The target is a phasin domain-containing protein from Variovorax, and its sequence is: MTRTSVLLTPSELQTSMRPLRAAAKALRVGVATEVQWDQVRSSVQAAQVVEQRVMPLGVSEHLQSAQTALQAIAQRAMATGAWRAAEIYLQEIDHIMTAVDLHEWQLLQLSAAEAQRYVPKPPIQTLCQPTSDVGQLQGVLA
The binder is a 64-residue minibinder, and its starting sequence is: DEIIERAIAAVFSRFGSDLTDDEYAELKALVRKEAKGTKDDDEVSRIARKAYFSILFKRRRRRQ

Structure prediction before any mutation:
């Protein structure tokens, strides 16, 4: 089976979405790292691009609400000058989970070529920090 | 069942002003159908939001 005829399978989508959903859950329970916060922020931004340029549903306001929630969370998390995970409000959780679910839903609707442009990518390989951080990926083992 | 109704209520509280009565009835029916047998609160919430997006997608198609 080749991957050139790209429909995102549920398994492929779940694999792409799993780190993002873990990051969103970490935000919800108040234990997210800055990296996890940025993962969610990047996903919301990708979803906004899809909403604006690829497949509008009229939900840009909901994506803006998620962006606002993420900024408020970051402000609280950085209140002491260094990132410290912060509790979030129920409304903020709702905005963020709406955006994450929208991003997943968008990926299911898009053609494979478009979906691959917007699939969430892990922000960092799970192993060591890359020795040079150049992003060639040749020295990183998964 | 209580998890399902809570998820529907949460979606309606956030988005209900954007839905007609018919669309809200459709949302409830779709969520109850798709979430039947699901015990995970997070999964039910996800189903409810996806139902909302599907309804908006149908609305958009009517404009064509």
């Amino acid at each position: 089976m080749t991957r050139t005829s790209v429909l995102l399978t549920p398994s492929e989508l779940q694999t792409s979405m799993r780190p993002l959903r873990a990051a969103a859950k970490a935000l919800r329970v108040g234990v997210a790292t800055e990296v996890q916060w940025d993962q969610v922020r990047s996903s919301v931004q990708a979803a906004q691009v899809v909403e604006q340029r690829v497949m509008p549903l009229g939900v840009s306001e909901h994506l803006q609400s998620a962006q606002t929630a993420l900024q408020a969370i970051a402000q609280r998390a950085m209140a002491t000058g260094a990132w410290r995970a912060a509790e979030i409000y129920l409304q903020e959780i709702d905005h963020i989970m709406t955006a994450v679910d929208l991003h997943e839903w968008q990926l299911l609707q898009l053609s494979a070529a478009e979906a691959q442009r917007y699939v969430p990518k892990p922000p960092i390989q799970t192993l060591c920090q890359p020795t040079s951080d150049v992003g060639q990926l040749q020295g990183v083992l998964a | 069942d209580e998890i399902i109704e809570r998820a529907i209520a949460a979606v309606f509280s956030r988005f209900g002003s954007d839905l007609t009565d018919d669309e809200y009835a459709e949302l409830k029916a779709l969520v109850r159908k798709e979430a039947k047998g699901t015990k995970d609160d997070d999964e039910v919430s996800r189903i409810a939001r996806k139902a909302y997006f599907s309804i908006l997608f149908k609305r958009r198609r009517r404009r064509q």
Nothing here has been measured in a lab: the structures are modelled, and each effect is called from the interface score of a structure prediction model.

The first mutant carries two swaps on binder helix 3, D42→Q and R46→W. In the starting design, which serves as the first baseline, D42 forms a salt bridge with target R28. R46 packs on target R21 and D101 and forms a salt bridge with E104, although its charge also sits close to the like charge of R21. The mutant scores far below the baseline, which stays unchanged. The model gives no reliable placement for Q42 or W46, so new contacts cannot be read. Both swaps remove a charge that was paired across the interface, a likely reason for the drop, but the two losses cannot be separated.

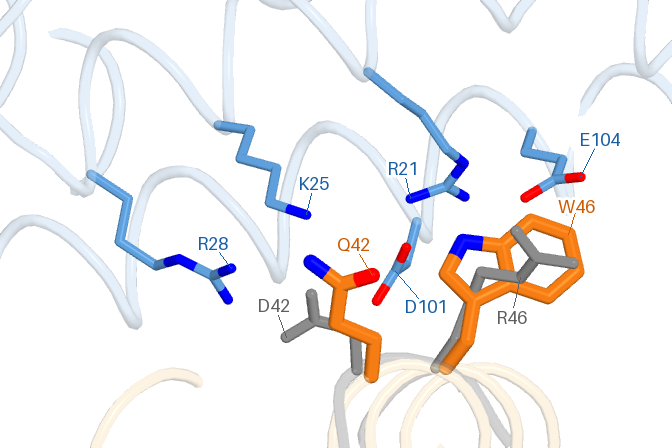
Close-up of D42→Q and R46→W laid onto the earlier design's pose, with the old side chains gray, the new ones orange and target residues, including R21, R28, D101 and E104, blue. These views use one predicted model apiece and draw its polar contacts as dashes; some don't hold up in repeat predictions, and the text doesn't count them.

The second mutant makes one swap, K28→V, on binder helix 2. K28 has no steady contact with the target. Predicted affinity holds level, and the baseline is kept. V28 touches nothing on the target either, which fits a position away from the interface. The one recorded change is elsewhere, where binder F15 no longer packs on target T98.

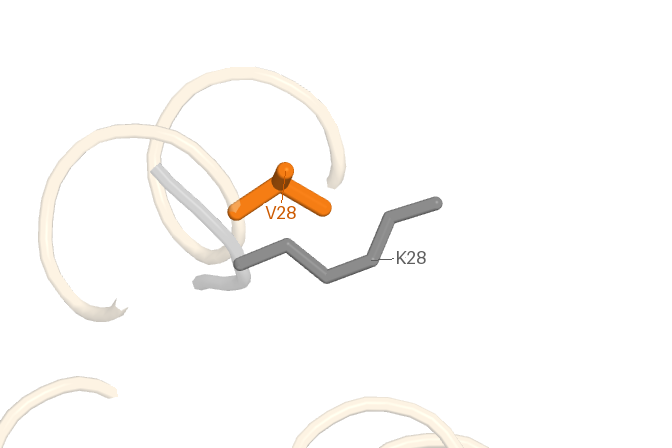
Close-up of K28→V, where no target residue is close enough to be drawn.

Next comes R14→T on binder helix 1. R14 forms a salt bridge with target D94, and it both hydrogen-bonds to and packs on H95. The mutant scores about the same as the baseline, which stays in place. T14 keeps a hydrogen bond to D94 but loses H95, while neighboring F15 gains packing on target V59. Threonine is small and uncharged but still polar, so the remaining link to D94 may be enough to hold the score.

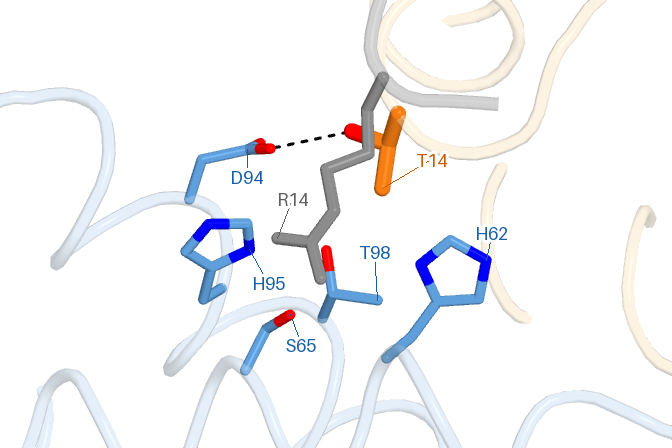
Close-up of R14→T, with target residues H62, S65, D94, H95 and T98 drawn.

The fourth mutant returns to position 42 with D42→E alone. As before, D42 offers a salt bridge to target R28. The modelled interface neither improves nor deteriorates, and the swap is not carried forward. E42 keeps the salt bridge and also packs on R28, and R14 now packs on target D94. Glutamate has the same negative charge on a slightly longer side chain, which probably explains why so little changes.

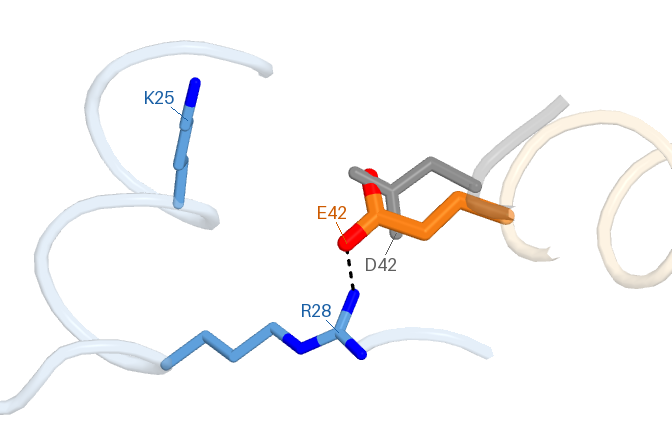
Close-up of D42→E, with target residues K25 and R28 drawn.

The fifth mutant pairs F15→Q on helix 1 with R49→F on helix 3. In the baseline, F15 packs on target H62 and T98. R49 forms salt bridges with D94 and D101, hydrogen-bonds to T98, and packs on M97, T98 and D101. Predicted affinity falls sharply, and the baseline stands. Neither new side chain is placed with confidence. Phenylalanine cannot replace the positive charge that R49 sets against two target acids, which is a plausible cause, but the loss of the aromatic ring at position 15 may contribute as well.

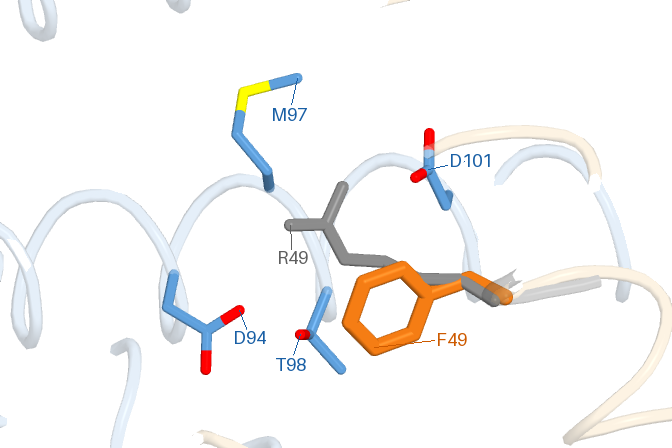
Close-up of R49→F laid onto the earlier design's pose, with target residues D94, M97, T98 and D101 drawn.

The sixth mutant has a single swap, F57→L, towards the end of binder helix 3. F57 packs on target M55, L57 and W105. The swap is computed to be favorable, and F57→L enters the baseline. L57 of the binder still packs on L57 and W105 of the target but gives up M55. The contact list, one shorter than before, does not explain the gain; a smaller hydrophobic side chain may simply fit this patch better.

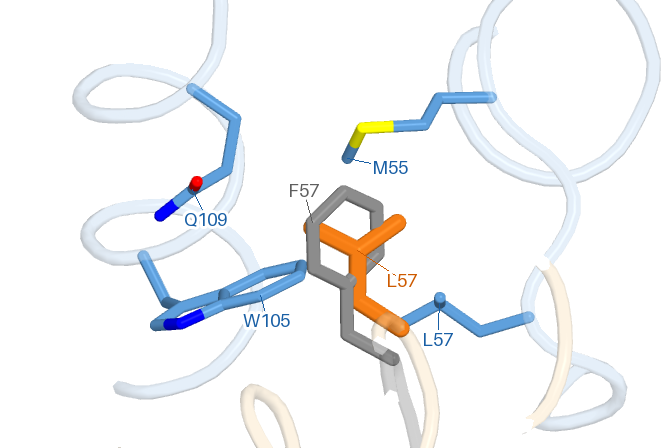
Close-up of F57→L, with target residues M55, L57, W105 and Q109 drawn.

On this new baseline, the seventh mutant combines K28→V with S54→D. K28 again has no steady target contact, while S54, on helix 3, hydrogen-bonds to target W105. The mutant scores above the baseline, and both swaps are carried forward. V28 remains out of contact and D54 keeps the hydrogen bond to W105. Elsewhere, R46 now forms a salt bridge with E104. The contacts at the two swapped positions do not account for the gain. K28→V alone made no difference in the earlier background, but that does not prove S54→D responsible here.

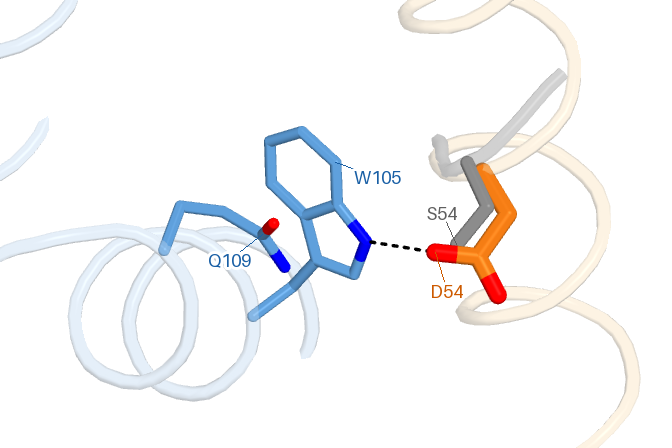
Close-up of S54→D, with target residues W105 and Q109 drawn.

The eighth mutant changes two helix 3 arginines, R46→K and R60→E. R46 packs on target R21 and D101 and pairs with E104, with R21's like charge nearby. R60 packs on P56 and hydrogen-bonds to its backbone. Predicted affinity is essentially unchanged, so neither swap is kept. K46 retains all of R46's contacts, as expected when one positive side chain replaces another. E60 makes only slight contact with P56, and F53 stops packing on target L57, yet the score does not register these losses.

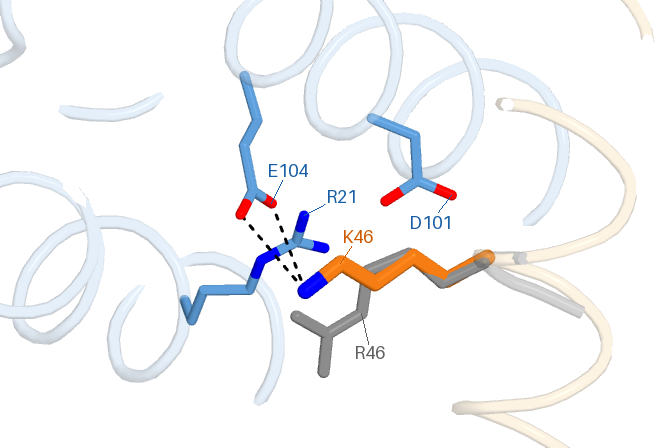
Close-up of R46→K, with target residues R21, D101 and E104 drawn.

Three helix 3 swaps make up the ninth mutant: S45→D, R49→H and F53→Y. S45 sits at the edge of the interface, only just reaching target D101. R49 has its salt bridges to D94 and D101, its hydrogen bond to T98 and its packing on M97, T98 and D101. F53 packs on L57, D101, L102 and W105. The modelled interface deteriorates badly, and the baseline is unchanged. D45 reaches no further than S45 did. H49 still packs on T98 and D101 and hydrogen-bonds to D101, but both salt bridges are gone. Y53 loses D101 and gains a hydrogen bond to the backbone of T98. The missing salt bridges are the most visible loss, though the three swaps are not separated.

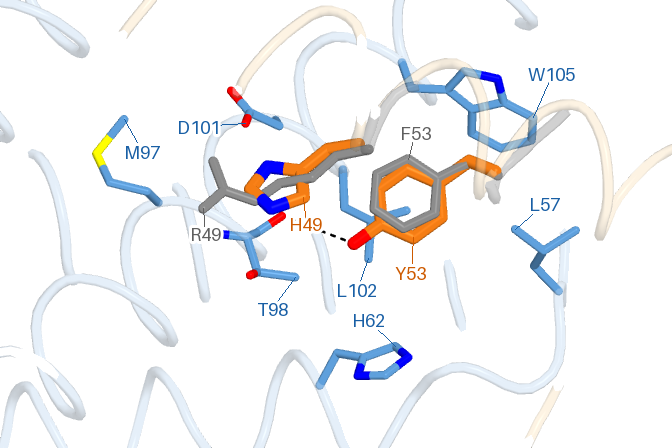
Close-up of R49→H and F53→Y, with target residues L57, H62, M97, T98, D101, L102 and W105 drawn.

The tenth mutant carries F53→N and L57→I. F53 packs on target L57, D101, L102 and W105, and binder L57 packs on target L57 and W105. This pair is computed to be strongly unfavorable, and the baseline remains. No dependable pose comes back for either residue. Asparagine is polar and has no ring to set against L57, L102 and W105, so F53→N is the more drastic change chemically; the share due to L57→I is unknown.

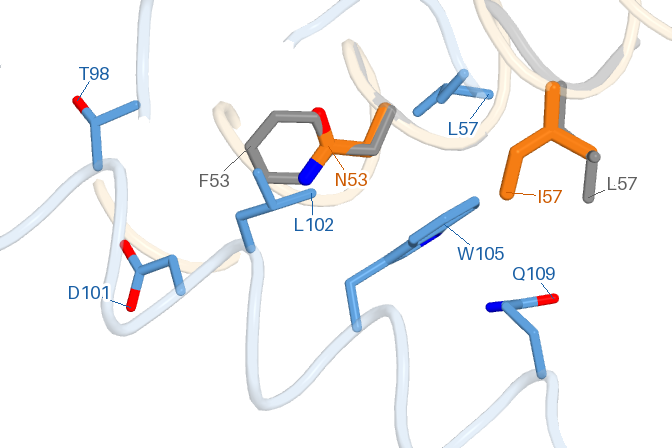
Close-up of F53→N and L57→I laid onto the earlier design's pose, with target residues L57, T98, D101, L102, W105 and Q109 drawn.

The eleventh mutant swaps R46→L, R49→L and F53→Y together. The two arginines supply the salt bridges to E104 (R46) and to D94 and D101 (R49), while F53 packs on L57, D101, L102 and W105. The mutant scores far below the baseline, which is retained. The model is not confident where any of the three new side chains sits. Two positive charges facing target acids are lost at once, the likeliest problem, but F53→Y cannot be cleared of blame.

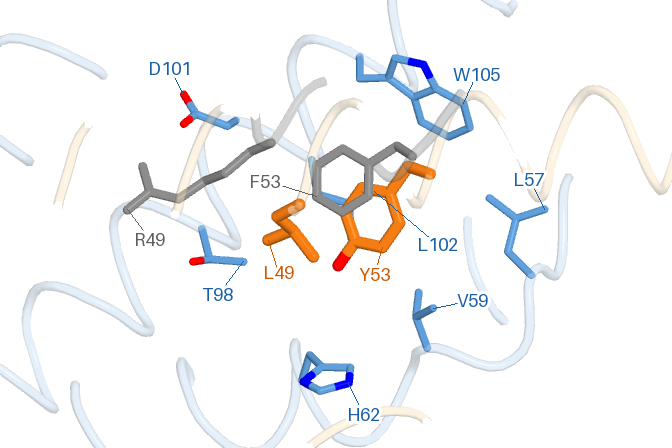
Close-up of R49→L and F53→Y, with target residues L57, V59, H62, T98, D101, L102 and W105 drawn.

The twelfth mutant is R60→K alone. R60 packs on target P56 and hydrogen-bonds to its backbone. The score barely moves, and the baseline keeps its arginine. K60 retains the hydrogen bond but no longer packs on P56. Lysine is still long and positively charged, which may be all that is needed here.

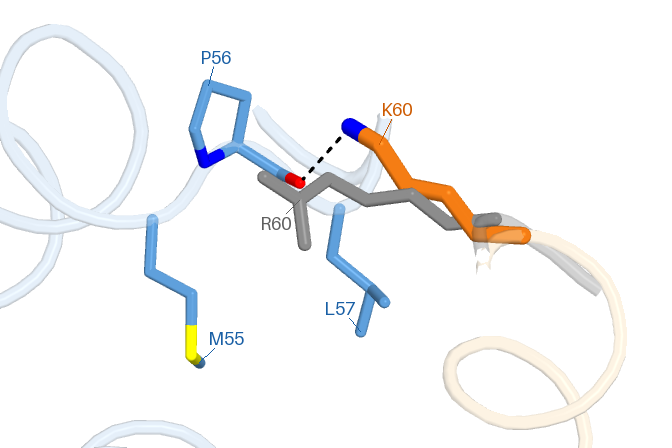
Close-up of R60→K, with target residues M55, P56 and L57 drawn.

The thirteenth mutant is K50→F, in the middle of helix 3. K50 packs on target E104 and forms a salt bridge with it. Predicted affinity rises, and K50→F joins the baseline. F50 gives up the salt bridge but packs on D101, E104, W105 and L108. The likely reason is that a large aromatic side chain gains more from W105 and L108 than lysine gains from a single charge pair.

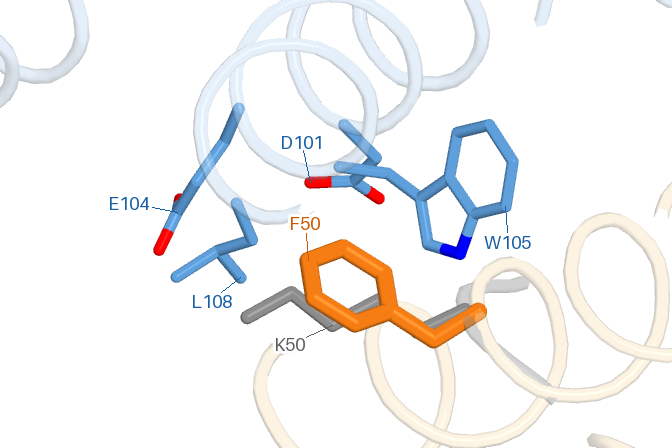
Close-up of K50→F, with target residues D101, E104, W105 and L108 drawn.

The fourteenth mutant brings together R46→M, F50→Y and L56→Y. In the current baseline, R46 packs on target D101 near the like charge of R21, F50 packs on D101, E104, W105 and L108, and L56 packs on L57. The modelled interface deteriorates severely, and none of the swaps is kept. M46 still packs on D101. Y50 hydrogen-bonds to R21 and E104 but no longer packs on W105 or L108, and Y56 has no steady contact. F15, binder L57 and R61 pick up packing on T98, V59 and M55 respectively, while F53 loses target L57 and R60 loses P56. The lost hydrophobic packing probably outweighs the new polar contacts, but no single swap can be blamed.

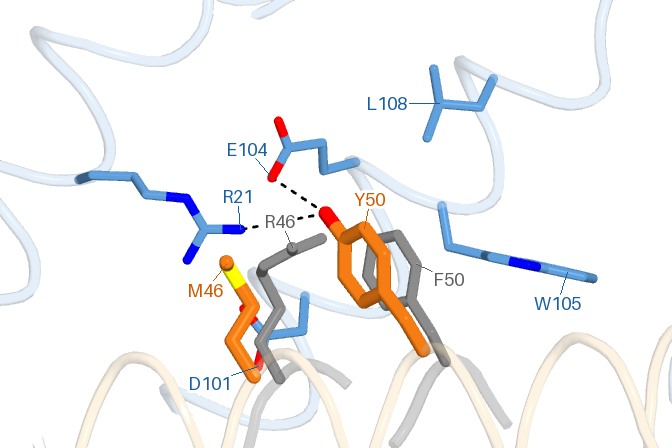
Close-up of R46→M and F50→Y, with target residues R21, D101, E104, W105 and L108 drawn.

The fifteenth mutant combines E2→P on helix 1, L19→M in a loop and L56→A on helix 3. E2 and L19 have no steady target contact; L56 packs on target L57. The mutant scores above the baseline, and all three swaps are carried forward. P2 and M19 still touch nothing, and A56 keeps its packing on L57 despite its smaller size. R14 now packs on H62 and T98, and F15 on T98, while F53 loses D101. The added helix 1 packing may help, but which swap brings it about is unresolved.

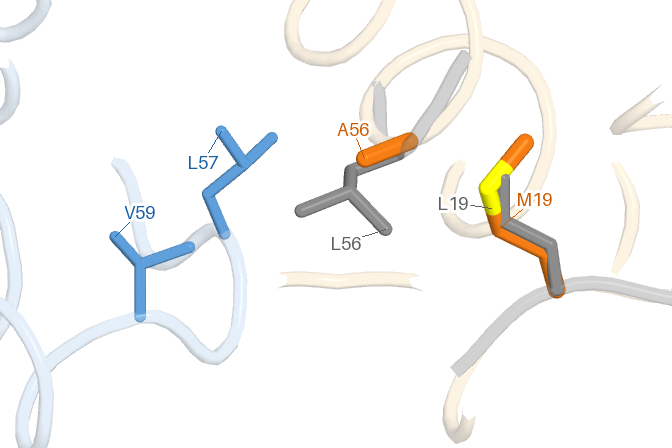
Close-up of L19→M and L56→A, with target residues L57 and V59 drawn.

The sixteenth mutant is D54→E. D54 hydrogen-bonds to target W105. The result is level with the baseline, which keeps aspartate. E54 holds the hydrogen bond and adds packing on W105, and F53 regains D101. Both residues are acidic, so the polar link survives, and the extra contact brings no computed benefit.

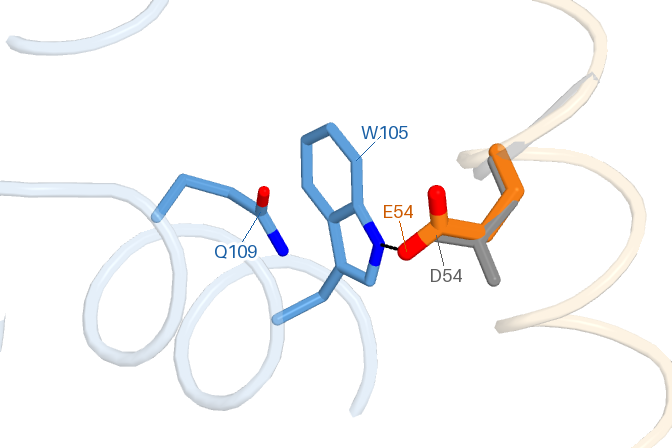
Close-up of D54→E, with target residues W105 and Q109 drawn.

The seventeenth mutant tests R49→I by itself. R49 still has its salt bridges to D94 and D101, its hydrogen bond to T98 and its packing on M97, T98 and D101. Predicted affinity falls steeply, and the baseline stands. I49 packs only on T98 and D101, and R14 loses its salt bridge to D94 and its contacts with H62. With no other swap present, the drop belongs to this position, most likely because isoleucine cannot pair with the target's acids.

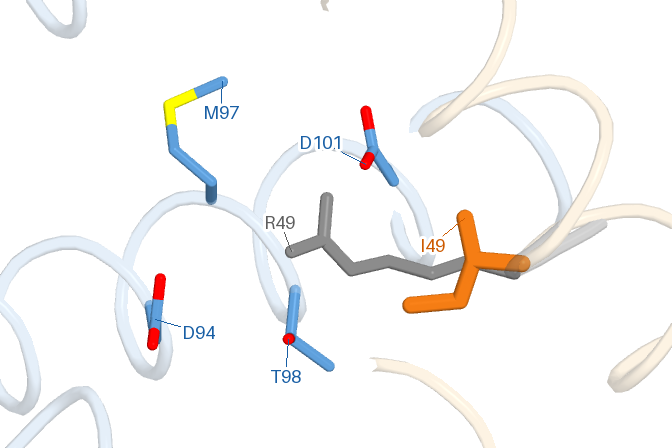
Close-up of R49→I, with target residues D94, M97, T98 and D101 drawn.

The eighteenth mutant joins F15→L, F53→Y and D54→E. F15 packs on target H62 and T98, F53 packs on L57, L102 and W105, and D54 hydrogen-bonds to W105. The combination scores far below the baseline, so none is adopted. L15 keeps both of F15's contacts, Y53 adds D101 and a hydrogen bond to the backbone of T98, and E54 adds packing on W105. R14, however, loses H62 and its hydrogen bond to H95. D54→E made no difference alone, so suspicion falls on the other two swaps, singly or together. The directly swapped contacts do not explain the size of the drop.

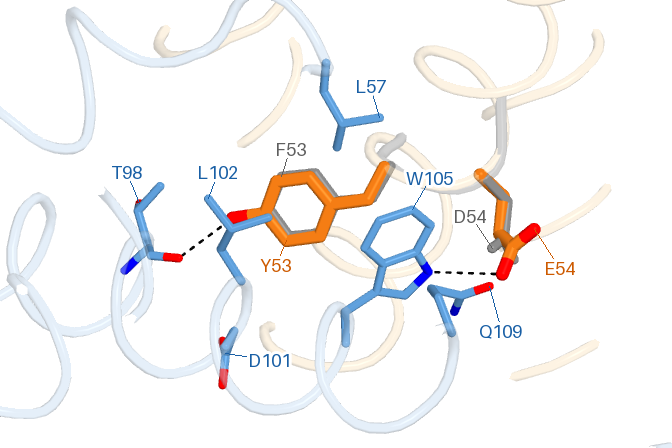
Close-up of F53→Y and D54→E, with target residues L57, T98, D101, L102, W105 and Q109 drawn.

The best design is therefore the baseline left by the fifteenth mutant. It differs from the start by E2→P, L19→M, K28→V, K50→F, S54→D, L56→A and F57→L, and it scores far above the start, with a confidently predicted interface.
Its sequence is: DPIIERAIAAVFSRFGSDMTDDEYAELVALVRKEAKGTKDDDEVSRIARFAYFDIALKRRRRRQ

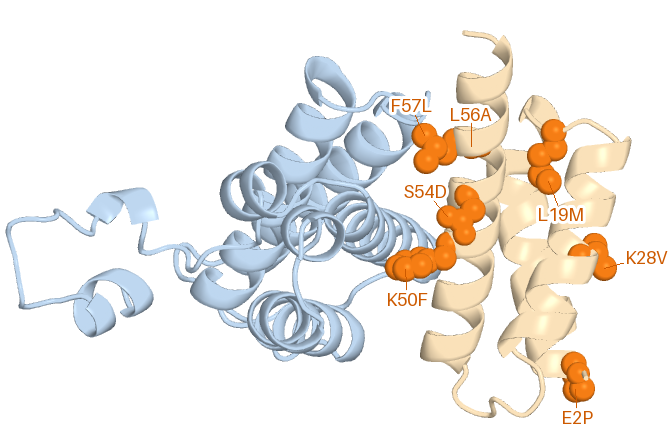
The whole final complex, with the target pale blue, the binder pale orange and the side chains that differ from the start shown as orange spheres.

Taken together, the predictions favor a binder whose third helix sets a positive charge against target D94 and D101 and hydrophobic side chains against L57, L102, W105 and L108. Position 49 is the clearest case: it wants arginine, and every replacement tried there, whether phenylalanine, histidine, leucine or isoleucine, goes with a large predicted loss, isoleucine on its own. Position 50 favors phenylalanine over lysine; tyrosine there appears only in a losing combination. Position 57 favors leucine over phenylalanine, with isoleucine untested alone. Phenylalanine is the safe choice at 53, since asparagine and tyrosine occur only in mutants that score far lower, always beside other swaps. The same caution covers F15, where glutamine and leucine were never tried alone.

Other positions are more forgiving. An acid at 42 suits target R28, and aspartate and glutamate score alike. An acid at 54 keeps the hydrogen bond to W105, again with either length. At 46, lysine is tolerated alongside R60→E, whereas tryptophan, leucine and methionine appear only in losing combinations, so keeping a positive charge is prudent rather than proven. Positions 14 and 60 tolerate the changes tried, even though their arginines make several contacts. At 56, small alanine sits in a winning combination and bulky tyrosine in a losing one, a hint rather than a rule. What to avoid above all is giving up the charge at 49; trading the aromatic side chains at 15 and 53 for polar ones also looks risky.